The target was a bacterial MIP18 family-like domain-containing protein.

Target sequence: MEKREILEILKRVYDPDYVDQSIVDMGLVSEEDITIKDQEIQIAYGLTAPMCPFSAAIGLMIQYAIEKKLGLPVTVRLKEEHRQAGVMEEVLKDPQKCQELISKLHEFGIMERCVRL

Starting minibinder: SRYGFLADDLEHVLRNTRDPRRAYNLLSQLKHYVEMFLRDQEDPDSEDARELREIKRRYDEALERLRRQ

Predicted starting complex, target first:
Amino acid sequence: MEKREILEILKRVYDPDYVDQSIVDMGLVSEEDITIKDQEIQIAYGLTAPMCPFSAAIGLMIQYAIEKKLGLPVTVRLKEEHRQAGVMEEVLKDPQKCQELISKLHEFGIMERCVRL
Amino acid sequence: SRYGFLADDLEHVLRNTRDPRRAYNLLSQLKHYVEMFLRDQEDPDSEDARELREIKRRYDEALERLRRQ
Repeated sequence: MEKREILEILKRVYDPDYVDQSIVDMGLVSEEDITIKDQEIQIAYGLTAPMCPFSAAIGLMIQYAIEKKLGLPVTVRLKEEHRQAGVMEEVLKDPQKCQELISKLHEFGIMERCVRL
Repeated sequence: SRYGFLADDLEHVLRNTRDPRRAYNLLSQLKHYVEMFLRDQEDPDSEDARELREIKRRYDEALERLRRQ
């Protein structure tokens, strides 16, 4: 498994506000943001603007897309340059919060619209 | 502040989202984060808890205004 394979999956993930550009096209994640260690995948991601309202959602969509396509565990992290990175680290590390937010993404149809595998 | 980004998100949506229905939907989703973080506060009198309650008040006010449009 190579970083390019992961990038091809991420080209199918979109920001809810930018329907014509994937998160890769927008520069929110690139090859250097992907780390693969012992079949574990770690991905750092950015936001389109300092005040992006979908901070955790993009991370959860990345995780969902890769786990669905490859069946491998994925850890996501909002890049430290974003002021909410510390709070999002706590959210993304908490399985119960992640499940609650994932349920909301499905409820509002965001996961289906933004993860186009 | 730790949760100040949620107040910034509120202002961003109100400034940049022209469709009131879309703004309402975005703020409703963001308010879920505010409520989730409020549930996590161990000390209801902490600075963080007070900030989150004020942010929630601002979200509720904005949502009510948008609902009336």

Nothing here was measured: both the structures and the effects on binding are computed predictions.

## Q29→I

Applied to this binder, Q29→I in helix 2 was predicted to be roughly neutral for binding. Glutamine had rested against target F108, and isoleucine did the same, while binder N25 also came into contact with that ring. A branched hydrophobic side chain thus found no new partner, and the starting design remained the parent, the best design so far and the basis for the next mutant.

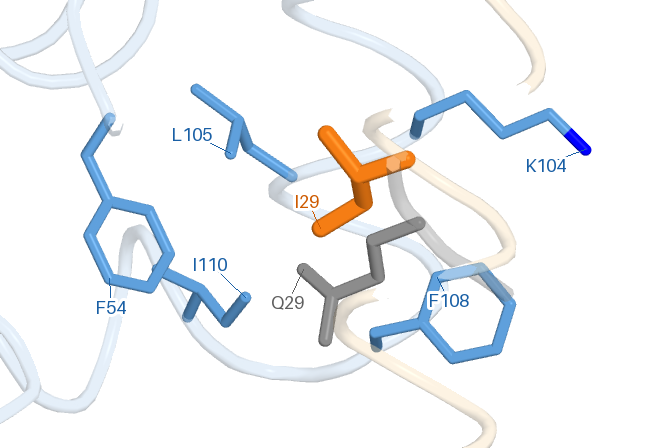
Q29→I, with the old side chain in gray, the new one in orange, and target F54, K104, L105, F108 and I110 in blue. The close-ups each come from a single predicted structure, whose polar contacts are dashed; the text follows the consensus of the predictions, so the two can differ.

## L6→W

On this prediction, L6→W in helix 1 would make binding stronger. Leucine had made no consistent contact with the target, whereas tryptophan reached target V87, probably covering more of that hydrophobic surface. Elsewhere, binder F37 gained contact with target E90 and K97, binder D40 came near the like-charged target D94, and binder H32 lost its hydrogen bond and packing with target E100. W6 was carried forward.

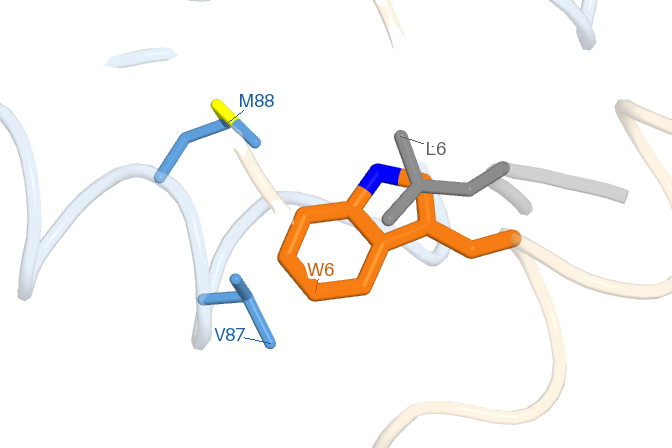
L6→W beside target V87 and M88.

## H32→Y and M36→E

Together, H32→Y and M36→E in helix 2 were expected to weaken the complex greatly. In the parent, H32 only grazed target E100, L101 and K104, while M36 lay against target K97, E100 and L101. The mutant could not be placed reliably on the target. Putting a carboxylate beside a leucine and another glutamate is a plausible cause, although the tyrosine may have contributed. Neither substitution was kept.

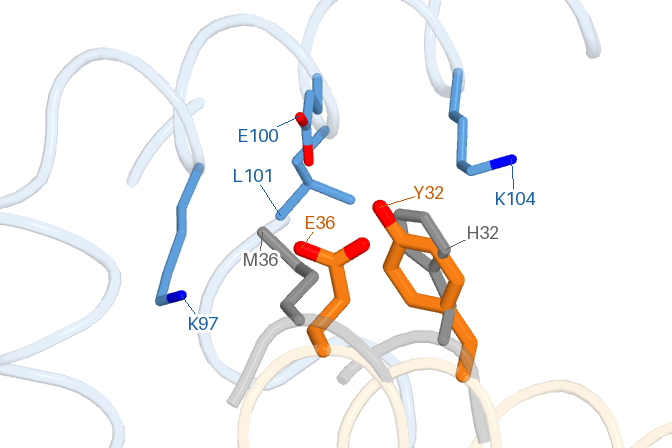
H32→Y and M36→E with target K97, E100, L101 and K104.

## D40→E

In the D40→E mutant, predicted recognition of the target was poorer than in the parent. Both acids at this helix 2 position formed a salt bridge with target K97 and sat near the negative charge of target D94. The differences lay further away: binder Q29 lost contact with target F54, and binder Y33 lost its hydrogen bond to the backbone of target A56. The extra methylene may have nudged the helix to preserve the salt bridge. D40 stayed.

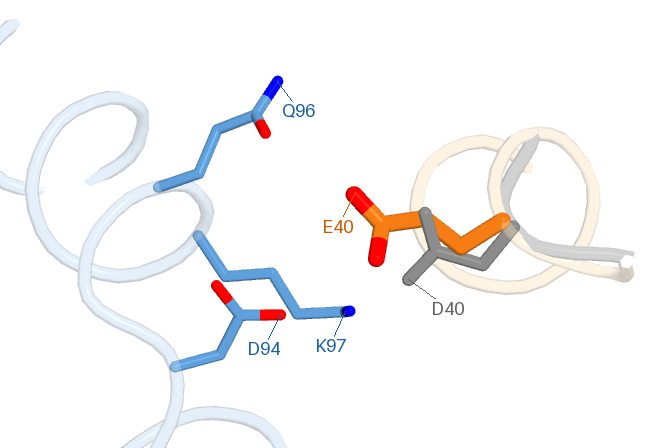
D40→E near target D94, Q96 and K97.

## L26→M and R39→K

The form carrying L26→M and R39→K, both in helix 2, was predicted to grip the target less tightly. Methionine met target P53 as leucine had, lysine kept arginine's salt bridge with target E100, and binder H32 regained contact with that glutamate. These contacts did not explain the loss, and the pair was dropped.

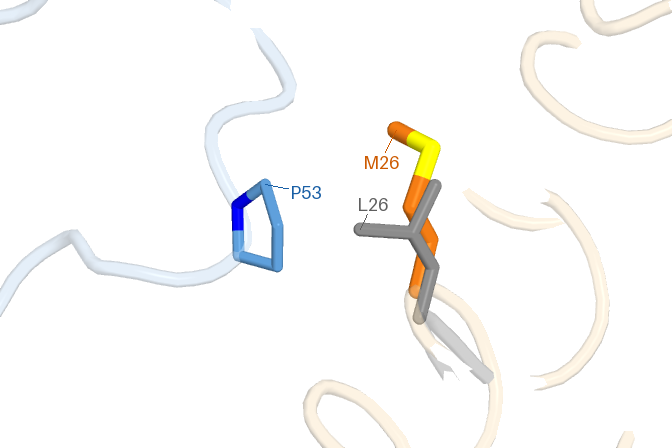
L26→M next to target P53.

## Y3→M

Applied to the parent, Y3→M in helix 1 was predicted to be highly detrimental to binding. Tyrosine had leaned on target V87, and with methionine no dependable binding mode emerged. A flat, rigid ring may cover this valine in a way that a flexible chain cannot, even a hydrophobic one. The parent was retained.

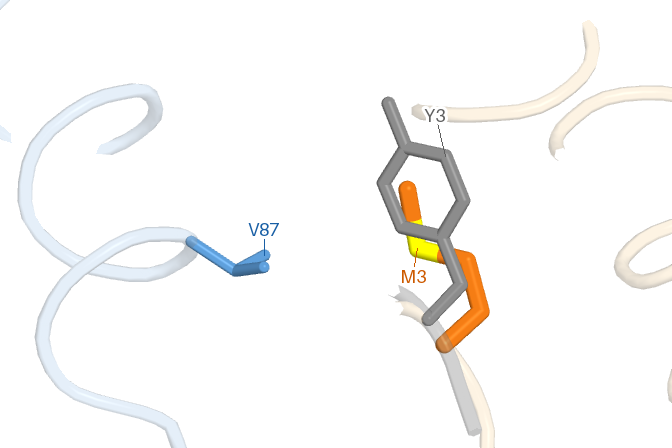
Y3→M beside target V87.

## Y33→W and M36→W

On this prediction, Y33→W with M36→W would make binding much weaker. Binder Y33 had hydrogen-bonded to the backbone of target A56 and nestled against target A56, M88 and L101. Binder M36, a turn further along helix 2, shared that leucine. The mutant's position on the target was uncertain. Two indoles so close together may have overcrowded the site, but their effects could not be separated, and both were discarded.

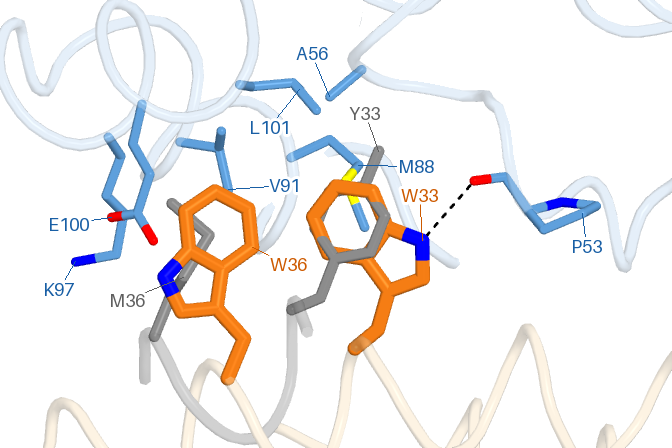
Y33→W and M36→W among target P53, A56, M88, V91, K97, E100 and L101.

## H12→L

H12→L in helix 1 was expected to leave the strength of the complex about unchanged. Either side chain lay against target M51, suggesting that this contact did not depend on the polar groups of histidine. Binder H32 recovered its hydrogen bond and packing with target E100, without an evident net benefit. The parent kept H12.

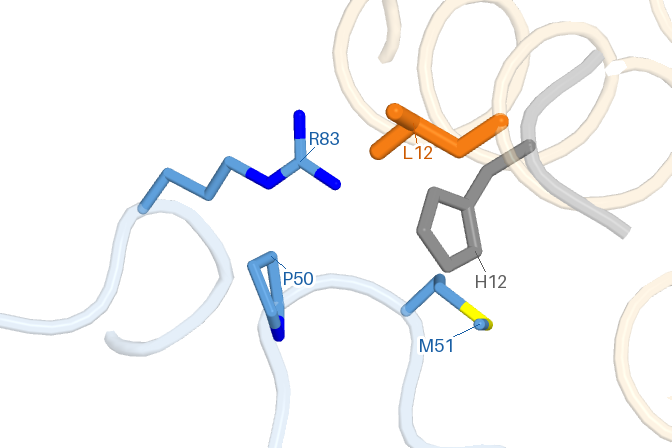
H12→L with target P50, M51 and R83.

## Y3→F and L26→H

In the mutant combining Y3→F in helix 1 and L26→H in helix 2, predicted recognition of the target improved over the parent. Phenylalanine kept the contact with target V87, so that contact did not need the tyrosine hydroxyl. Histidine stayed against target P53 and added a hydrogen bond to the backbone of target M51, which a leucine side chain cannot make.

Binder H32 also regained its hydrogen bond and packing with target E100, while binder R2 lost touch with target V87. The new backbone bond is an attractive explanation, but neither substitution was tested alone. Both were carried forward.

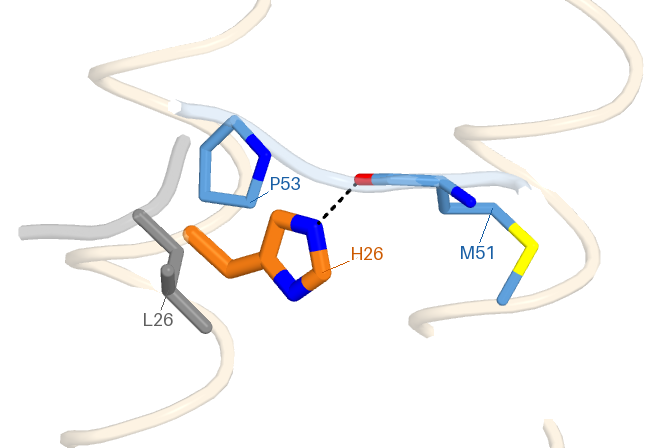
L26→H beside target M51 and P53.

## R2→M and W6→F

The form with R2→M and W6→F was predicted to hold the target far less tightly. Binder R2, in the N-terminal loop, had formed a salt bridge with target E90, and W6 in helix 1 had covered target V87. The mutant gave no trustworthy complex. Methionine cannot supply the charge and phenylalanine has less reach than tryptophan, so either could have mattered. R2 and W6 stayed.

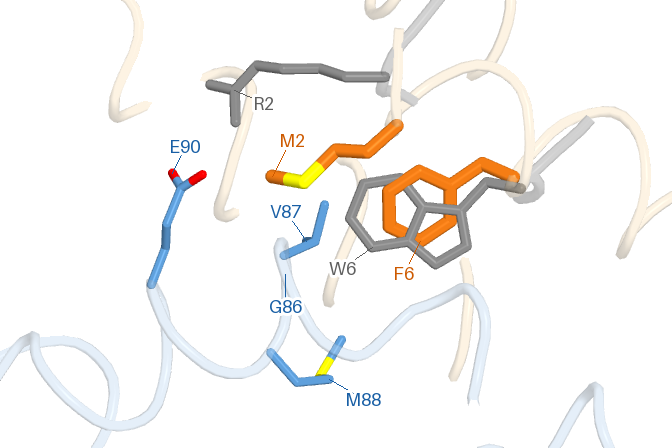
R2→M and W6→F laid onto the parent's pose, with target G86, V87, M88 and E90.

## H26→L and F37→A

Applied together in helix 2, H26→L and F37→A were predicted to be very harmful to binding. The first removed the side chain that hydrogen-bonded to the backbone of target M51. The second removed a ring that had sat among target V87, E90, V91 and K97. The mutant had no well-defined placement and was set aside. Since earlier parents had docked with L26, the gap left by alanine seemed the likelier main cause.

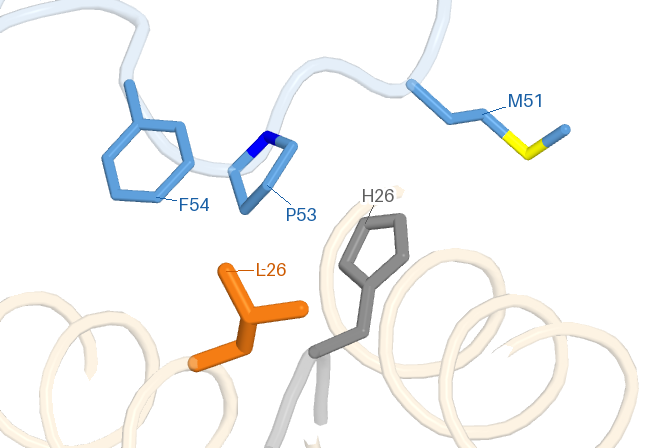
H26→L with target M51, P53 and F54.

## M36→A

On this prediction, M36→A alone would make binding much weaker. Methionine had stretched from helix 2 across target K97, E100 and L101, and the alanine mutant could not be docked with confidence. A long nonpolar side chain suits a leucine flanked by the carbon stems of charged residues, and a methyl group was probably too short to fill that space. M36 was retained.

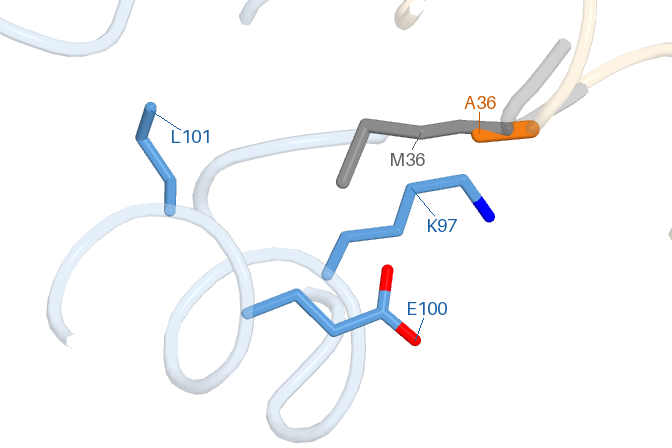
M36→A facing target K97, E100 and L101.

## M36→F and F37→E

The adjacent helix 2 substitutions M36→F and F37→E were expected to weaken the complex severely. The parent's side chains had jointly covered a patch including target V87, V91 and L101, and the mutant yielded no reliable contacts to compare. Glutamate would bring a charge onto the valines and close to target E90, while phenylalanine might not fit where methionine could bend. Either could account for the result, and neither was kept.

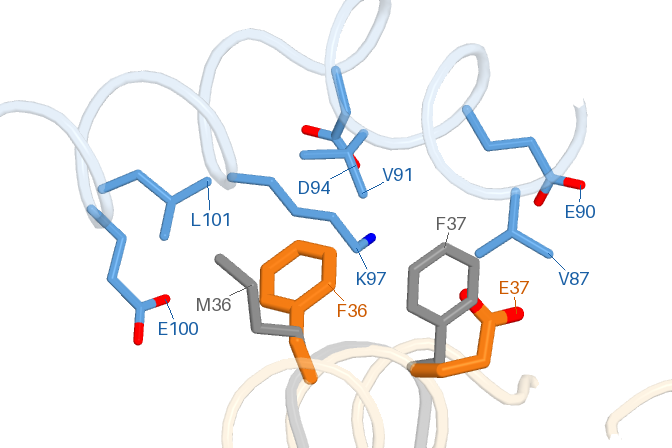
M36→F and F37→E laid onto the parent's pose, with target V87, E90, V91, D94, K97, E100 and L101.

## F3→I

In the F3→I mutant, computed recognition of the target was far poorer than in the parent. The helix 1 phenylalanine had rested on target V87, whereas isoleucine left the binder without a convincing orientation. Taken with the earlier methionine mutant, this suggested that position 3 needed an aromatic ring and that hydrophobicity alone was insufficient. F3 stayed.

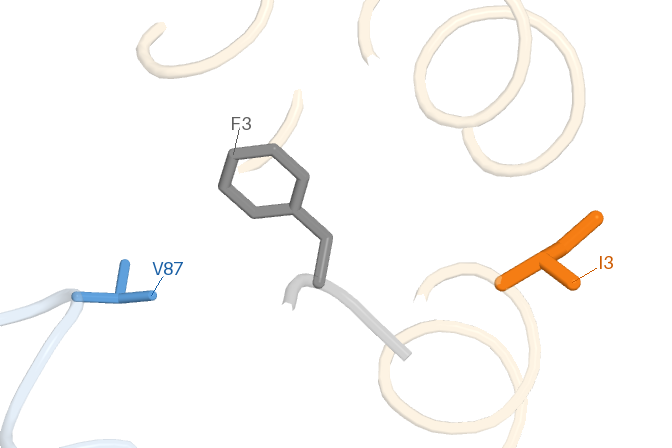
F3→I laid onto the parent's pose, beside target V87.

## F5→G

The F5→G form of the binder was predicted to grip the target much less tightly. Phenylalanine had fitted against target R83, Q84 and V87, but glycine only brushed R83, and binder D9 lost its salt bridge to that arginine. Removing the ring probably cost substantial packing, and glycine may also have loosened helix 1. The substitution was rejected.

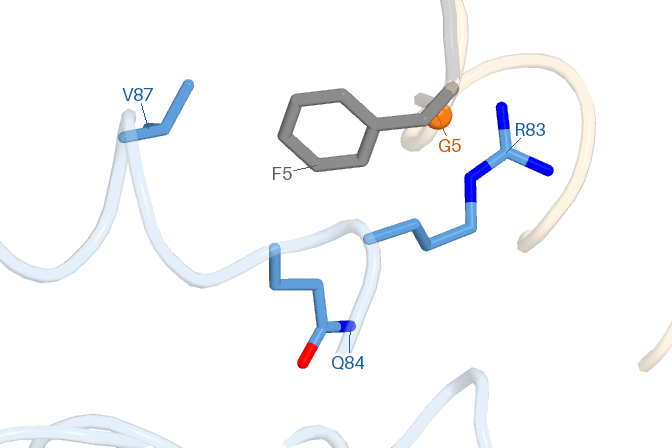
F5→G with target R83, Q84 and V87.

## M36→H

Applied to the parent, M36→H was predicted to be strongly detrimental to binding. No credible arrangement replaced the one in which this helix 2 methionine met target K97, E100 and L101. Histidine offers more bulk than alanine but is polar and stiff, so the two single substitutions together pointed to a need for length, flexibility and nonpolar character. M36 again stayed.

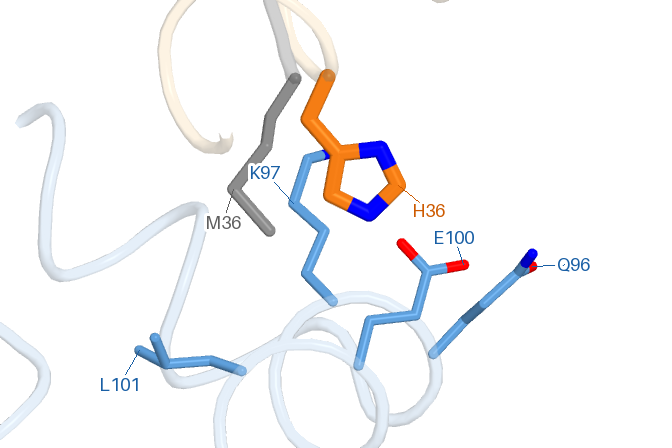
M36→H near target Q96, K97, E100 and L101.

## H26→L and F37→L

On this prediction, H26→L with F37→L would make binding far weaker. With both helix 2 positions changed, the binding geometry was unresolved. Leucine at 37 preserved hydrophobicity, but perhaps could not span target V87, E90, V91 and K97 as the ring had. The simultaneous loss of the H26 hydrogen bond to target M51 kept that reading tentative. The parent was unchanged.

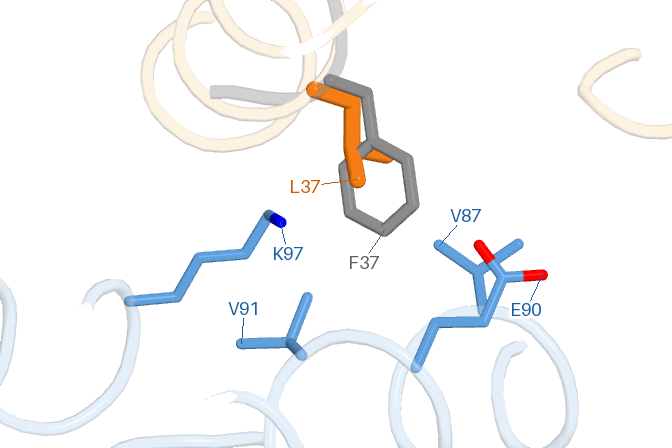
F37→L among target V87, E90, V91 and K97.

## Q29→F and Y33→E

Together, Q29→F and Y33→E in helix 2 were expected to strengthen the complex greatly. Glutamine had been touching target P53 and F54, whereas phenylalanine settled into a largely hydrophobic pocket formed by target A57, L101, K104, L105 and I110. Tyrosine had hydrogen-bonded to the backbone of target P53, S55 and A56 and lain against target A56, M88 and L101. Of these contacts, glutamate kept only L101.

The binder also shifted on the target. Binder F5 reached target M88, and binder D9 and H12 moved onto target P53, which binder H26 left. D9 gave up its contact with target M51 and its salt bridge with target R83. Possibly the smaller residue at 33 let the helix resettle and bury the new ring, but neither substitution was isolated. Both went into the new parent.

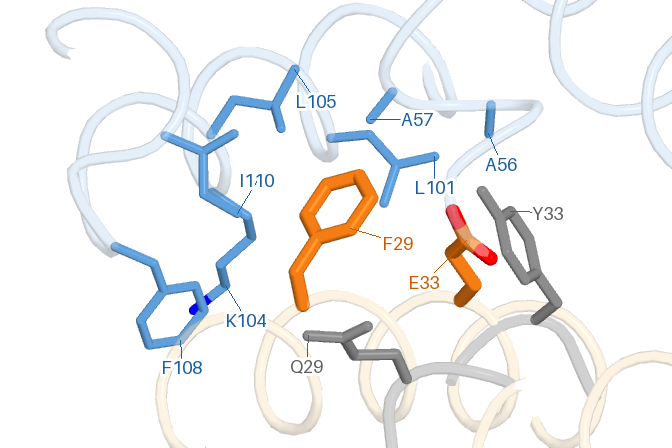
Q29→F and Y33→E with target A56, A57, L101, K104, L105, F108 and I110.

## N25→A and F29→W

In the mutant with N25→A and F29→W, both in helix 2, predicted recognition of the target was far poorer than in the parent. Asparagine had lain against target F108 and hydrogen-bonded to its backbone, while alanine made no lasting contact. Tryptophan kept the partners of phenylalanine and added target F54, L60 and F108.

However, binder T17 lost its hydrogen bond to target D17, and binder R22 and H26 parted from target R113 and P16, respectively. The larger ring may have propped the binder away, the asparagine may have been an important anchor, or both. Neither substitution was kept.

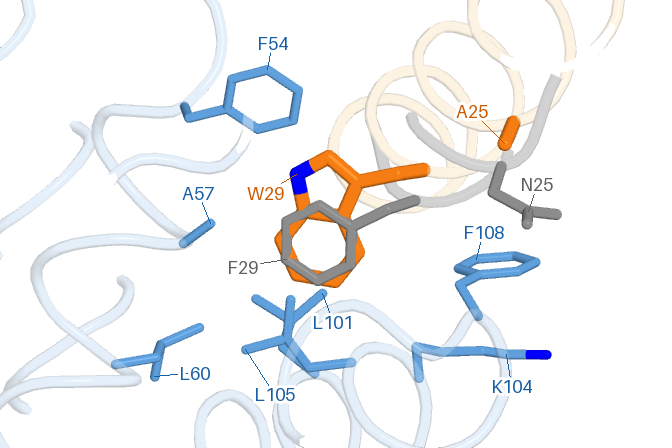
N25→A and F29→W with target F54, A57, L60, L101, K104, L105 and F108.

## What the predictions favored

The best design overall carried Y3→F, L6→W, L26→H, Q29→F and Y33→E. Its interface was modelled with confidence, and it was predicted to bind far better than the starting design.

Final sequence: SRFGFWADDLEHVLRNTRDPRRAYNHLSFLKHEVEMFLRDQEDPDSEDARELREIKRRYDEALERLRRQ

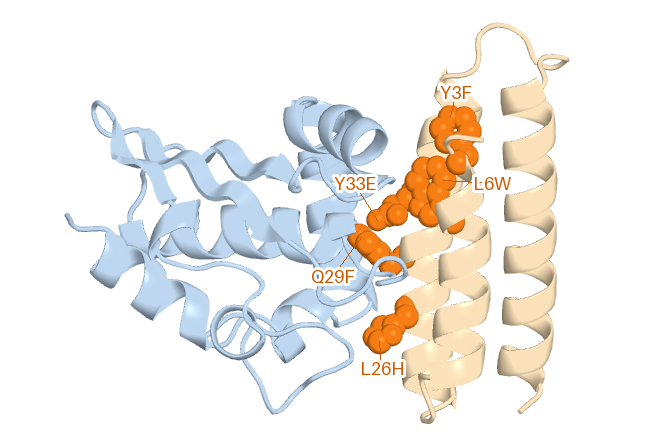
The whole final complex, with the target in pale blue, the binder in pale orange and the side chains that differ from the start as orange spheres.

The predictions favored aromatic side chains around target V87, supplied by binder F3, F5, W6 and F37. Single substitutions supported the first three, while the case for F37 rested on double mutants. Around target L101, they favored a flexible, nonpolar methionine at binder position 36, and phenylalanine at 29 paired with glutamate at 33.

Polar contacts surrounded this core. Binder R2, D8, R39 and D40 formed salt bridges with target E90, R83, E100 and K97, respectively. Binder N25 hydrogen-bonded to the backbone of target F108, and H32 to target E100. In the final pose, binder H26 bonded to target R113 and lay against target P16, F54 and I110. Binder position 12 accepted either histidine or leucine when tested, before the pose shifted.

The predictions argued against a nonaromatic residue at binder position 3, glycine at 5, a short or polar residue at 36, and a longer acid at 40. Less directly, they argued against shrinking or charging F37, putting a bulky ring at 36, or enlarging F29 while removing N25. Overall, they favored hydrophobic side chains sized to each patch, with the surrounding salt bridges and hydrogen bonds still within reach.